User: The target is a DUF3299 domain-containing protein from Acetobacteraceae, possibly just one domain of it.

Target sequence: MTARMAAMFGLVLVAAGAAAAQEGELWEPATTTAMAITGRVTFAPDRITFGNRASLPLEPAGEIPNFRAEGQRVTAALYRVTEPANPVLLRGSRLCAQGRPVRAIVVWQPPPIGAAPPGPSRAMAAFSSQTTPQEAEAAGSCGTFHYEVPQPRGPR

Starting 65-residue minibinder: PPLTEEDGKRLMKRVRIIFAGDPELYREFLEAAARGEPLSERIREKYPRAGRNFRLLKQYYRQNA

This is the structural model for those sequences.
Amino acid sequence: MTARMAAMFGLVLVAAGAAAAQEGELWEPATTTAMAITGRVTFAPDRITFGNRASLPLEPAGEIPNFRAEGQRVTAALYRVTEPANPVLLRGSRLCAQGRPVRAIVVWQPPPIGAAPPGPSRAMAAFSSQTTPQEAEAAGSCGTFHYEVPQPRGPR
Amino acid sequence: PPLTEEDGKRLMKRVRIIFAGDPELYREFLEAAARGEPLSERIREKYPRAGRNFRLLKQYYRQNA
């Protein structure tokens, strides 16, 4: 009895979570590198899509609880690129140097500077290394990109 | 609320990242904030999301004047 109830409960949660994750979150670029290279990003746990519609398939790979970025320790989310690649992005750019496929993407939410902004911030770092990175500038880092999640404008 | 010392360090690093590869506009951005001047149209057009960081930088300079 207990084993059957636990399995049924688990199946319901998995199905609901998977459906929600596939829609993705829209990231507006906030830095020179993000604007020049990726443009607007659609991020989902199974796929990151860039402004020119190129994409990389992802698989969640846990968290990095003391990931170092911008002199801060944050809990970051690790994603493996299931088909490593380094696609051509905006204006002929790439996330990594030519010949170095993207193997991992690390995502975090930077703490706000000063008063909290209206919407959440997102940051990511791309890596060509197989090693789980402990910081944004770890070996194999291809760069760090910053974004804001757009919020609906209030009433006029 | 006042910016902390840690906020200031993060802000300066963020501004450096925003203007990476654009040293002329980087200098213009810092100087305008330090003087309390408005952000130039050229920066607003090229970096449309820099406005919040500009306001924070003005606050930072006022706090440390």
């Amino acid at each position: 009895m207990t084993a059957r109830m636990a399995a049924m409960f688990g199946l319901v949660l998995v199905a609901a979570g998977a459906a929600a994750a596939q829609e993705g979150e829209l990231w507006e670029p906030a830095t020179t590198t993000a604007m020049a290279i990726t443009g607007r990003v659609t991020f989902a746990p199974d796929r990151i899509t860039f402004g020119n519609r190129a994409s990389l398939p992802l698989e969640p790979a846990g968290e990095i609880p003391n990931f170092r970025a911008e002199g801060q320790r944050v809990t970051a989310a690790l994603y493996r690129v299931t088909e490593p690649a380094n696609p051509v992005l905006l204006r002929g750019s790439r996330l990594c140097a030519q010949g170095r496929p993207v193997r991992a993407i690390v995502v975090w939410q930077p703490p706000p500077i000063g008063a909290a902004p209206p919407g959440p911030s997102r940051a990511m770092a791309a890596f060509s290394s197989q090693t789980t990175p402990q910081e944004a500038e770890a070996a194999g880092s291809c760069g760090t990109f910053h974004y804001e999640v757009p919020q609906p404008r209030g009433p006029r | 609320p006042p910016l902390t010392e840690e906020d200031g360090k993060r802000l300066m690093k963020r501004v450096r990242i925003i203007f990476a590869g654009d040293p002329e506009l980087y200098r213009e951005f810092l100087e305008a904030a330090a003087r309390g001047e408005p952000l130039s149209e050229r920066i607003r057009e090229k970096y449309p999301r820099a406005g919040r960081n500009f306001r924070l930088l003005k606050q930072y300079y006022r706090q440390n004047a």

How does this design sit on the target?

Model: It has no reliably predicted placement. All structures and binding effects discussed here are computed, and none is measured. Residues belong to the binder unless marked as the target's.

User: Predict the consequence of R49F for target engagement.

Model: Probably much stronger engagement. The binder gains a defined pose, with loop residue Phe49 against target Glu28, Ala30 and Glu148. A flat ring plausibly packs better here than flexible, charged arginine. This candidate becomes the incumbent, the design that further mutations build on.

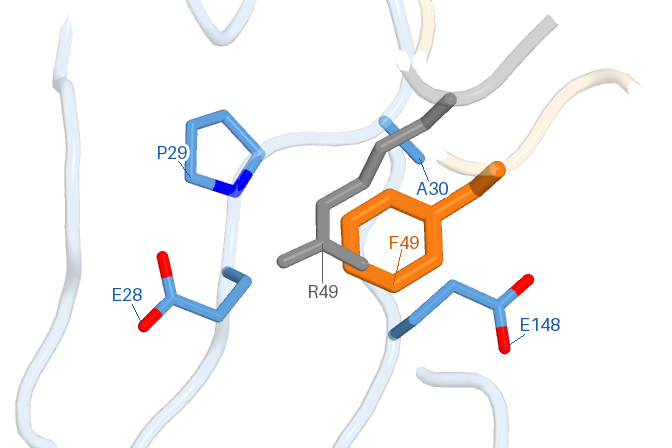
R49F near target Glu28, Ala30 and Glu148, with the old side chain gray, the new one orange and target residues blue. Only one of the repeated predictions is pictured each time, with dashes for its possible hydrogen bonds; some don't hold up in repeat predictions, and the text doesn't count them.

User: Explain what F49H+R52V does to binding.

Model: It leaves predicted binding about unchanged, so the incumbent stays. His49 keeps target Glu28 and Glu148 but loses Ala30. Val52 in helix 4 reaches target Pro118, where arginine had no lasting contact, and Arg14 gains a hydrogen bond to the target's Pro111 backbone. Another ring may serve at 49, or these gains may hide a cost.

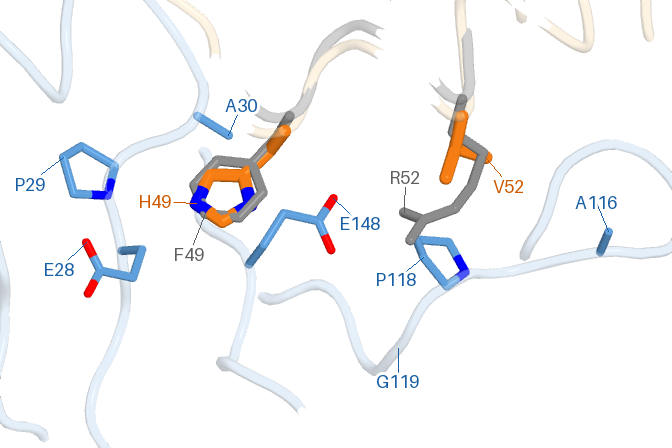
F49H+R52V with target Glu28, Ala30, Pro118 and Glu148.

User: Is the R10Q candidate a stronger or weaker binder than the incumbent?

Model: Neither; it is predicted to be on par and is not kept. Arg10 in helix 1 lies against target Gln72 and Ile113 and hydrogen-bonds to the target backbone at Pro111 and Pro112. Glutamine retains only Gln72. Arg14 may compensate, trading its salt bridge with target Glu70 for a hydrogen bond to target Pro111.

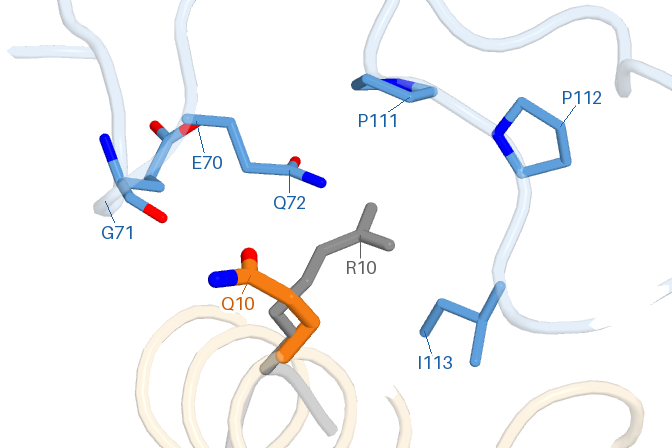
R10Q with target Gln72, Pro111, Pro112 and Ile113.

User: Is the binder worse than the incumbent after F19Q?

Model: Yes, it is predicted to bind far worse, with no dependable pose. Phe19 in helix 1 only grazes target Thr32, so its contacts don't explain the loss.

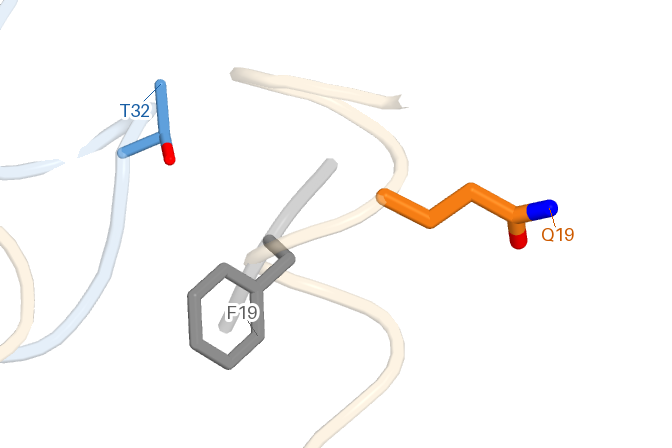
F19Q laid onto the incumbent's pose, beside target Thr32.

User: True or false: I17A+Y61R changes binding very little.

Model: False; predicted binding deteriorates. Ile17 in helix 1 rests on target Glu70 and His146, whereas alanine merely brushes target Thr32. Position 61 in helix 4 makes no lasting contact either way. Lost packing at 17 is a likely cause, though the pair doesn't isolate it.

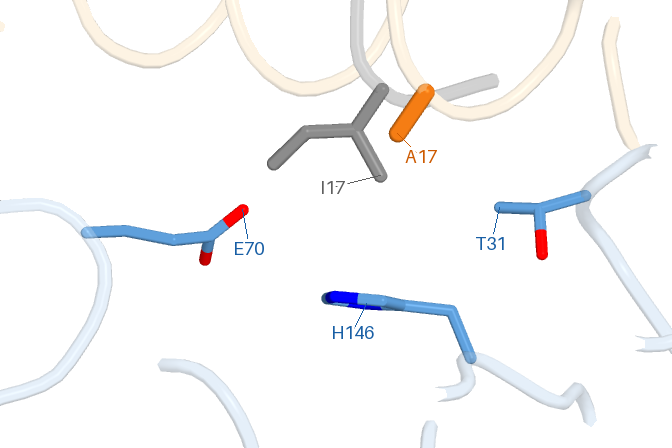
I17A with target Thr31, Glu70 and His146.

User: With K46E, would the complex be more or less stable?

Model: About equally stable in the model, so Lys46 stays. Either side chain at this helix 3 position just skims target Met35, which may be why reversing the charge matters little.

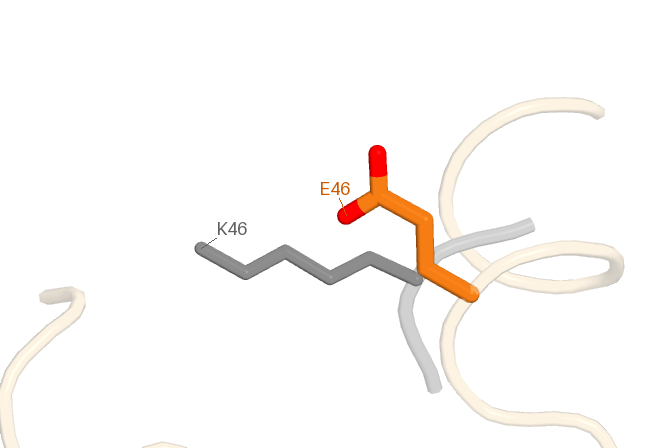
K46E, with no target residue close enough to draw.

User: Predict how R10Y+K46M+F49K affects engagement.

Model: Probably much weaker engagement. The binder no longer has a reliable placement. Arg10's hydrogen-bonding group and Phe49's ring disappear along with the peripheral Lys46, so no single mutation can be blamed.

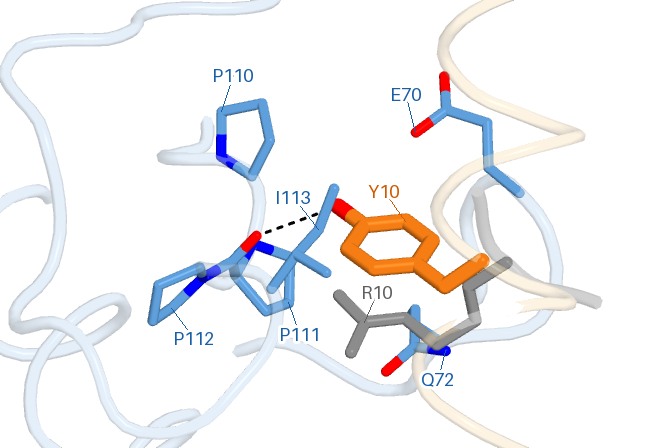
R10Y with target Gln72, Pro111, Pro112 and Ile113.

User: What does A20P do to binding?

Model: It severely impairs predicted binding and leaves the pose uncertain. Loop residue Ala20 hydrogen-bonds through its backbone to target Thr32. Proline lacks an amide hydrogen and restricts the backbone, and either could disrupt that arrangement.

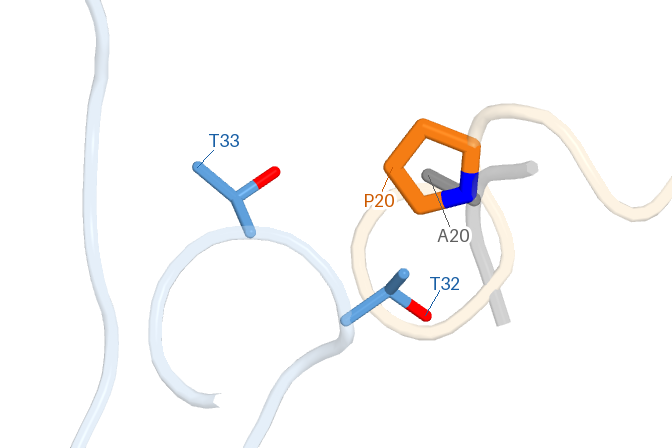
A20P with target Thr32 and Thr33.

User: Is I17Q+K46I+L56V stronger or weaker than the incumbent?

Model: Weaker, by prediction. Polar Gln17 only brushes target Glu70, His146, Thr31 and Thr32, while the shorter Val56 in helix 4 loosens leucine's packing against target Ile113. Position 46 stays marginal. Arg14 gains target His146, but Lys13 leaves target Glu70, and Ala20 and Tyr47 lose hydrogen bonds to target Thr32.

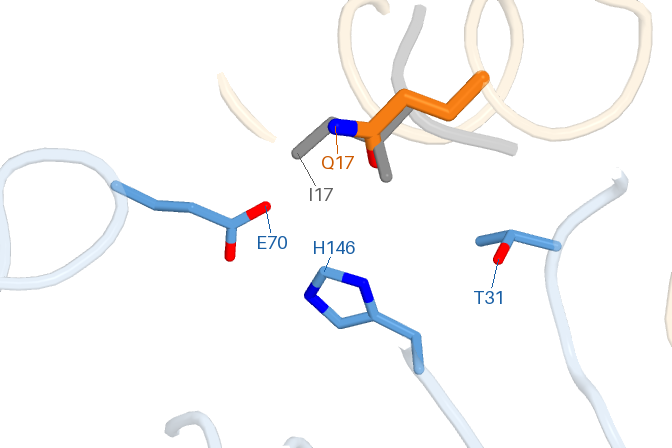
I17Q with target Thr31, Glu70 and His146.

User: Is the binder worse after K13A+I17A?

Model: Yes, it is expected to bind worse. Both helix 1 side chains normally lean on target Glu70, and alanines seem too short to replace them. Only glancing contacts remain at these positions, and Ala20 loses its hydrogen bond to target Thr32.

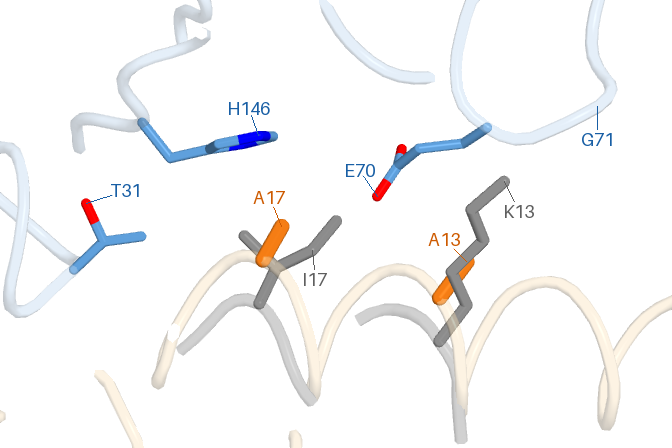
K13A+I17A with target Thr31, Glu70 and His146.

User: True or false: I17Y changes binding very little.

Model: False; modelled binding deteriorates sharply. Tyrosine keeps target His146 but exchanges Glu70 for Thr31. Lys13 also loses target Glu70, and the backbones of Ile18 and Ala20 lose hydrogen bonds to target Thr32. This lone mutation suggests that a bulky ring at 17 displaces its neighbours.

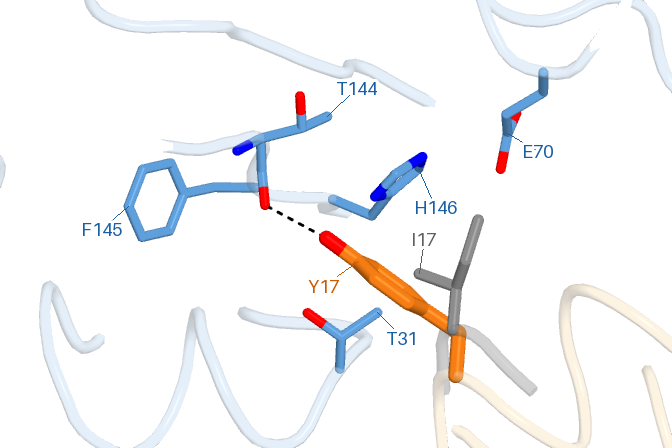
I17Y with target Thr31, Glu70 and His146.

User: Would L11H+I17V+I18V make the complex more or less stable?

Model: Much less stable, the prediction says, with no trustworthy pose. In the incumbent, Leu11 meets target Ile113, Ile17 covers target Glu70 and His146, and Ile18's backbone bonds to target Thr32. Making one helix 1 side chain polar while trimming two others may undermine this whole face.

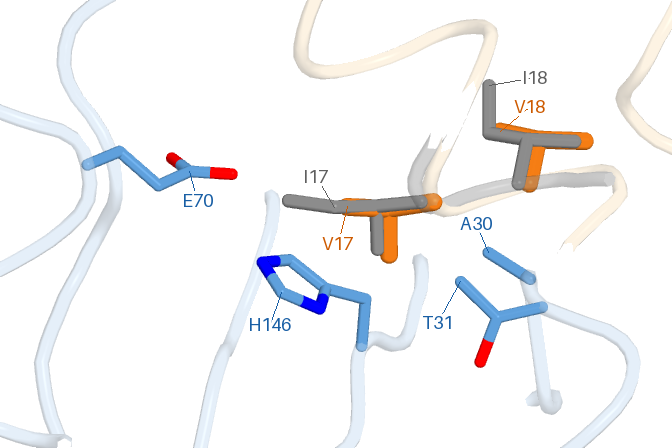
I17V+I18V with target Ala30, Thr31, Glu70 and His146.

User: Predict the consequence of F19T+A20Q+A34D for engagement.

Model: Probably stronger engagement, making this the new incumbent. Gln20 keeps the backbone bond to target Thr32, and its longer side chain reaches target Thr33. Thr19 still only grazes target Thr32, and position 34 in helix 2 stays off the interface. Arg14 adds packing against target Glu70 and His146, Tyr47 swaps its hydrogen bond to target Thr32 for packing, and Phe49 leaves target Glu28 and Glu148. No one mutation can take the credit.

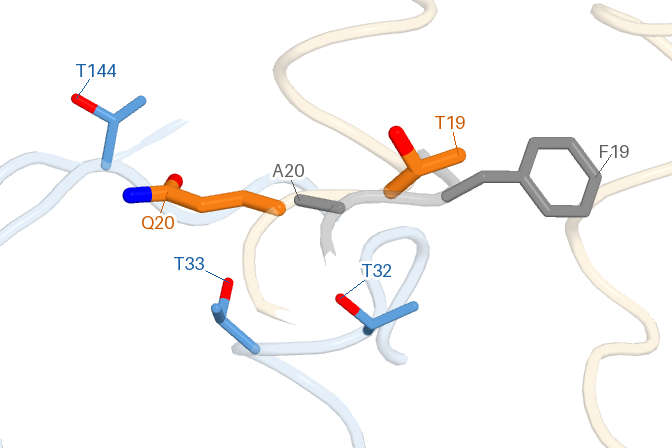
F19T+A20Q with target Thr32, Thr33 and Thr144.

User: Explain what I17T+R52M does to binding.

Model: It greatly impairs predicted binding. The smaller, more polar Thr17 meets target Thr31 instead of Glu70 and His146. Arg52 rests on target Pro117 in this incumbent, while methionine scarcely reaches target Ala116. Pro1 picks up target Ala115, but Arg14 loses target His146.

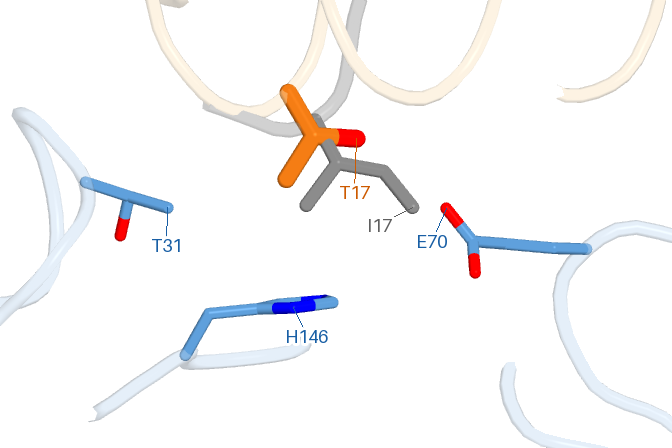
I17T with target Thr31, Glu70 and His146.

User: Is the D7E+R55E candidate stronger or weaker?

Model: Stronger in the prediction, and it becomes the incumbent. Asp7 in helix 1 sits against target Ile113, whereas glutamate only skims Ile113 and Gly114. Position 55 in helix 4 has no lasting contact before or after. The contacts don't explain the gain.

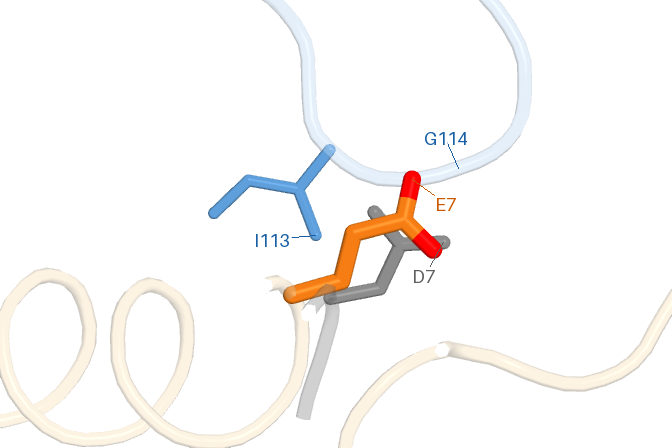
D7E with target Ile113 and Gly114.

User: Is the binder worse after I17F+T19F+Q20A?

Model: Yes, it is predicted to bind far worse. Phe17 meets target Thr31 instead of Glu70 and His146, and positions 19 and 20 disengage. Lys13 and Arg14 lose packing against target Glu70, and Arg14 loses its hydrogen bond to target Pro111, although Arg10 gains packing there. This resembles I17Y, but the two reversions may contribute.

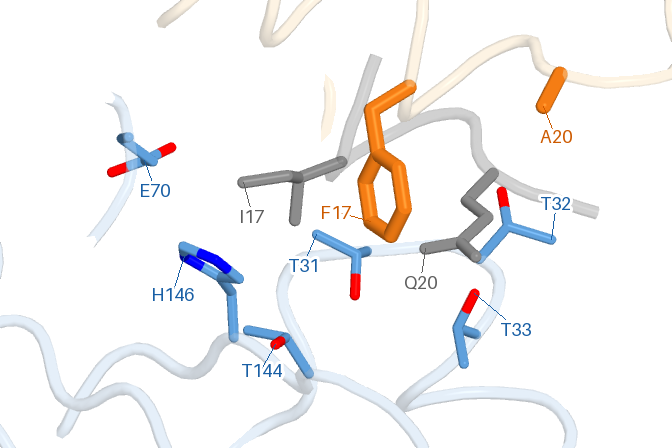
I17F+Q20A with target Thr31, Thr32, Thr33, Glu70 and His146.

User: True or false: P38E changes binding very little.

Model: True, as modelled. Neither proline nor glutamate at this loop position keeps in touch with the target, and the incumbent stays.

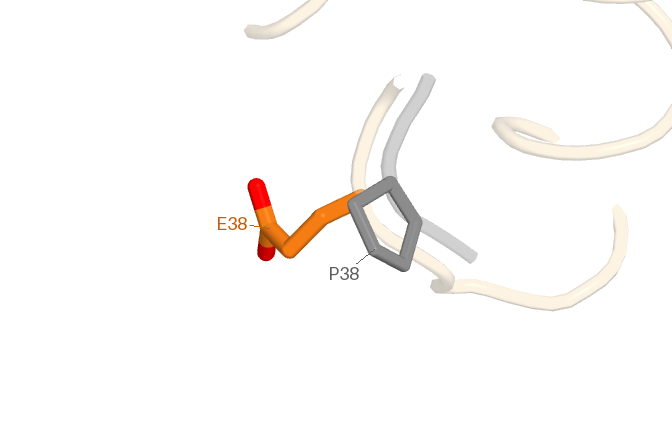
P38E, with no target residue near enough to show.

User: With E6D, would the complex be more or less stable?

Model: About equally stable, by prediction, so Glu6 remains. It has no persistent contact from its place in helix 1, and aspartate carries the same charge while just brushing target Gln72.

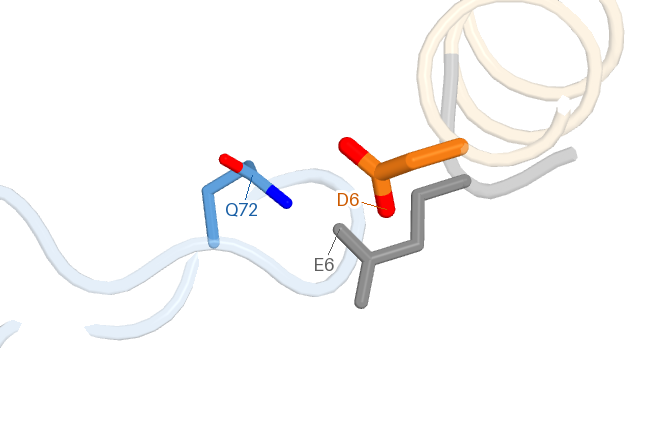
E6D beside target Gln72.

User: Predict what A32G means for engagement.

Model: Probably no change, so it is not kept. Glycine can destabilize helices, but no clear cost appears at this helix 2 position, where neither residue steadily contacts the target.

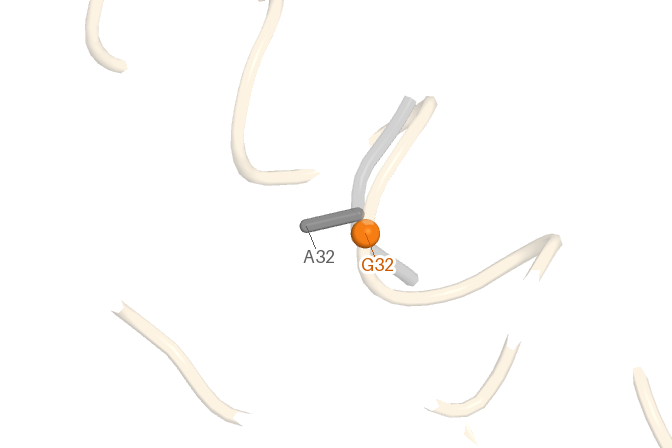
A32G, with no target residue within drawing range.

User: Which design is best overall, and what does this target want?

Model: The best carries D7E+F19T+A20Q+A34D+R49F+R55E. It is predicted to bind far better than the start, with a confidently modelled interface.

Final sequence: PPLTEEEGKRLMKRVRIITQGDPELYREFLEAADRGEPLSERIREKYPFAGRNFELLKQYYRQNA

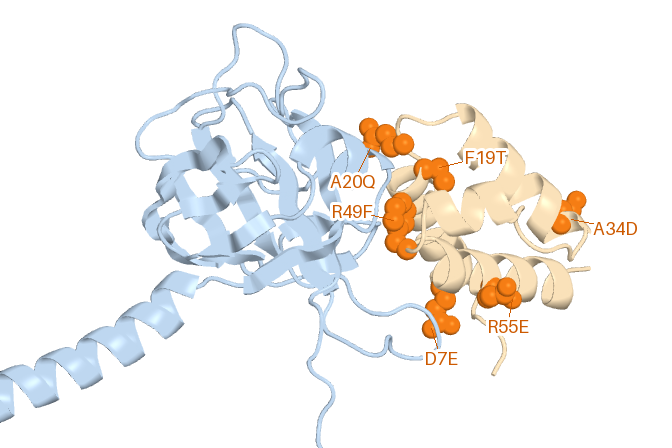
The final complex, with the target pale blue, the binder pale orange and side chains that differ from the start as orange spheres.

The predictions favor an interface built on helix 1, with medium-sized, hydrophobic Ile17 against target Glu70 and His146. Long, basic Lys13 and Arg14 also meet target Glu70, Arg14 through a salt bridge. Arg10 and Arg14 hydrogen-bond to the backbone of the target's proline-rich loop, though glutamine is tolerated at 10. Leu11 and Leu56 offer nonpolar packing to target Ile113, and Arg52 rests on target Pro117.

They also favor a ring at 49, where phenylalanine ends up against target Ala30, Thr31, Thr32 and Met35, sharing the last two with Tyr47. The backbones at 18 and 20 should remain free to hydrogen-bond to target Thr32, with Gln20 reaching target Thr33.

They argue against proline at 20, glutamine at 19, arginine at 49 and replacing Ile17. Every candidate altered at 17 fares worse, although only tyrosine is tested alone.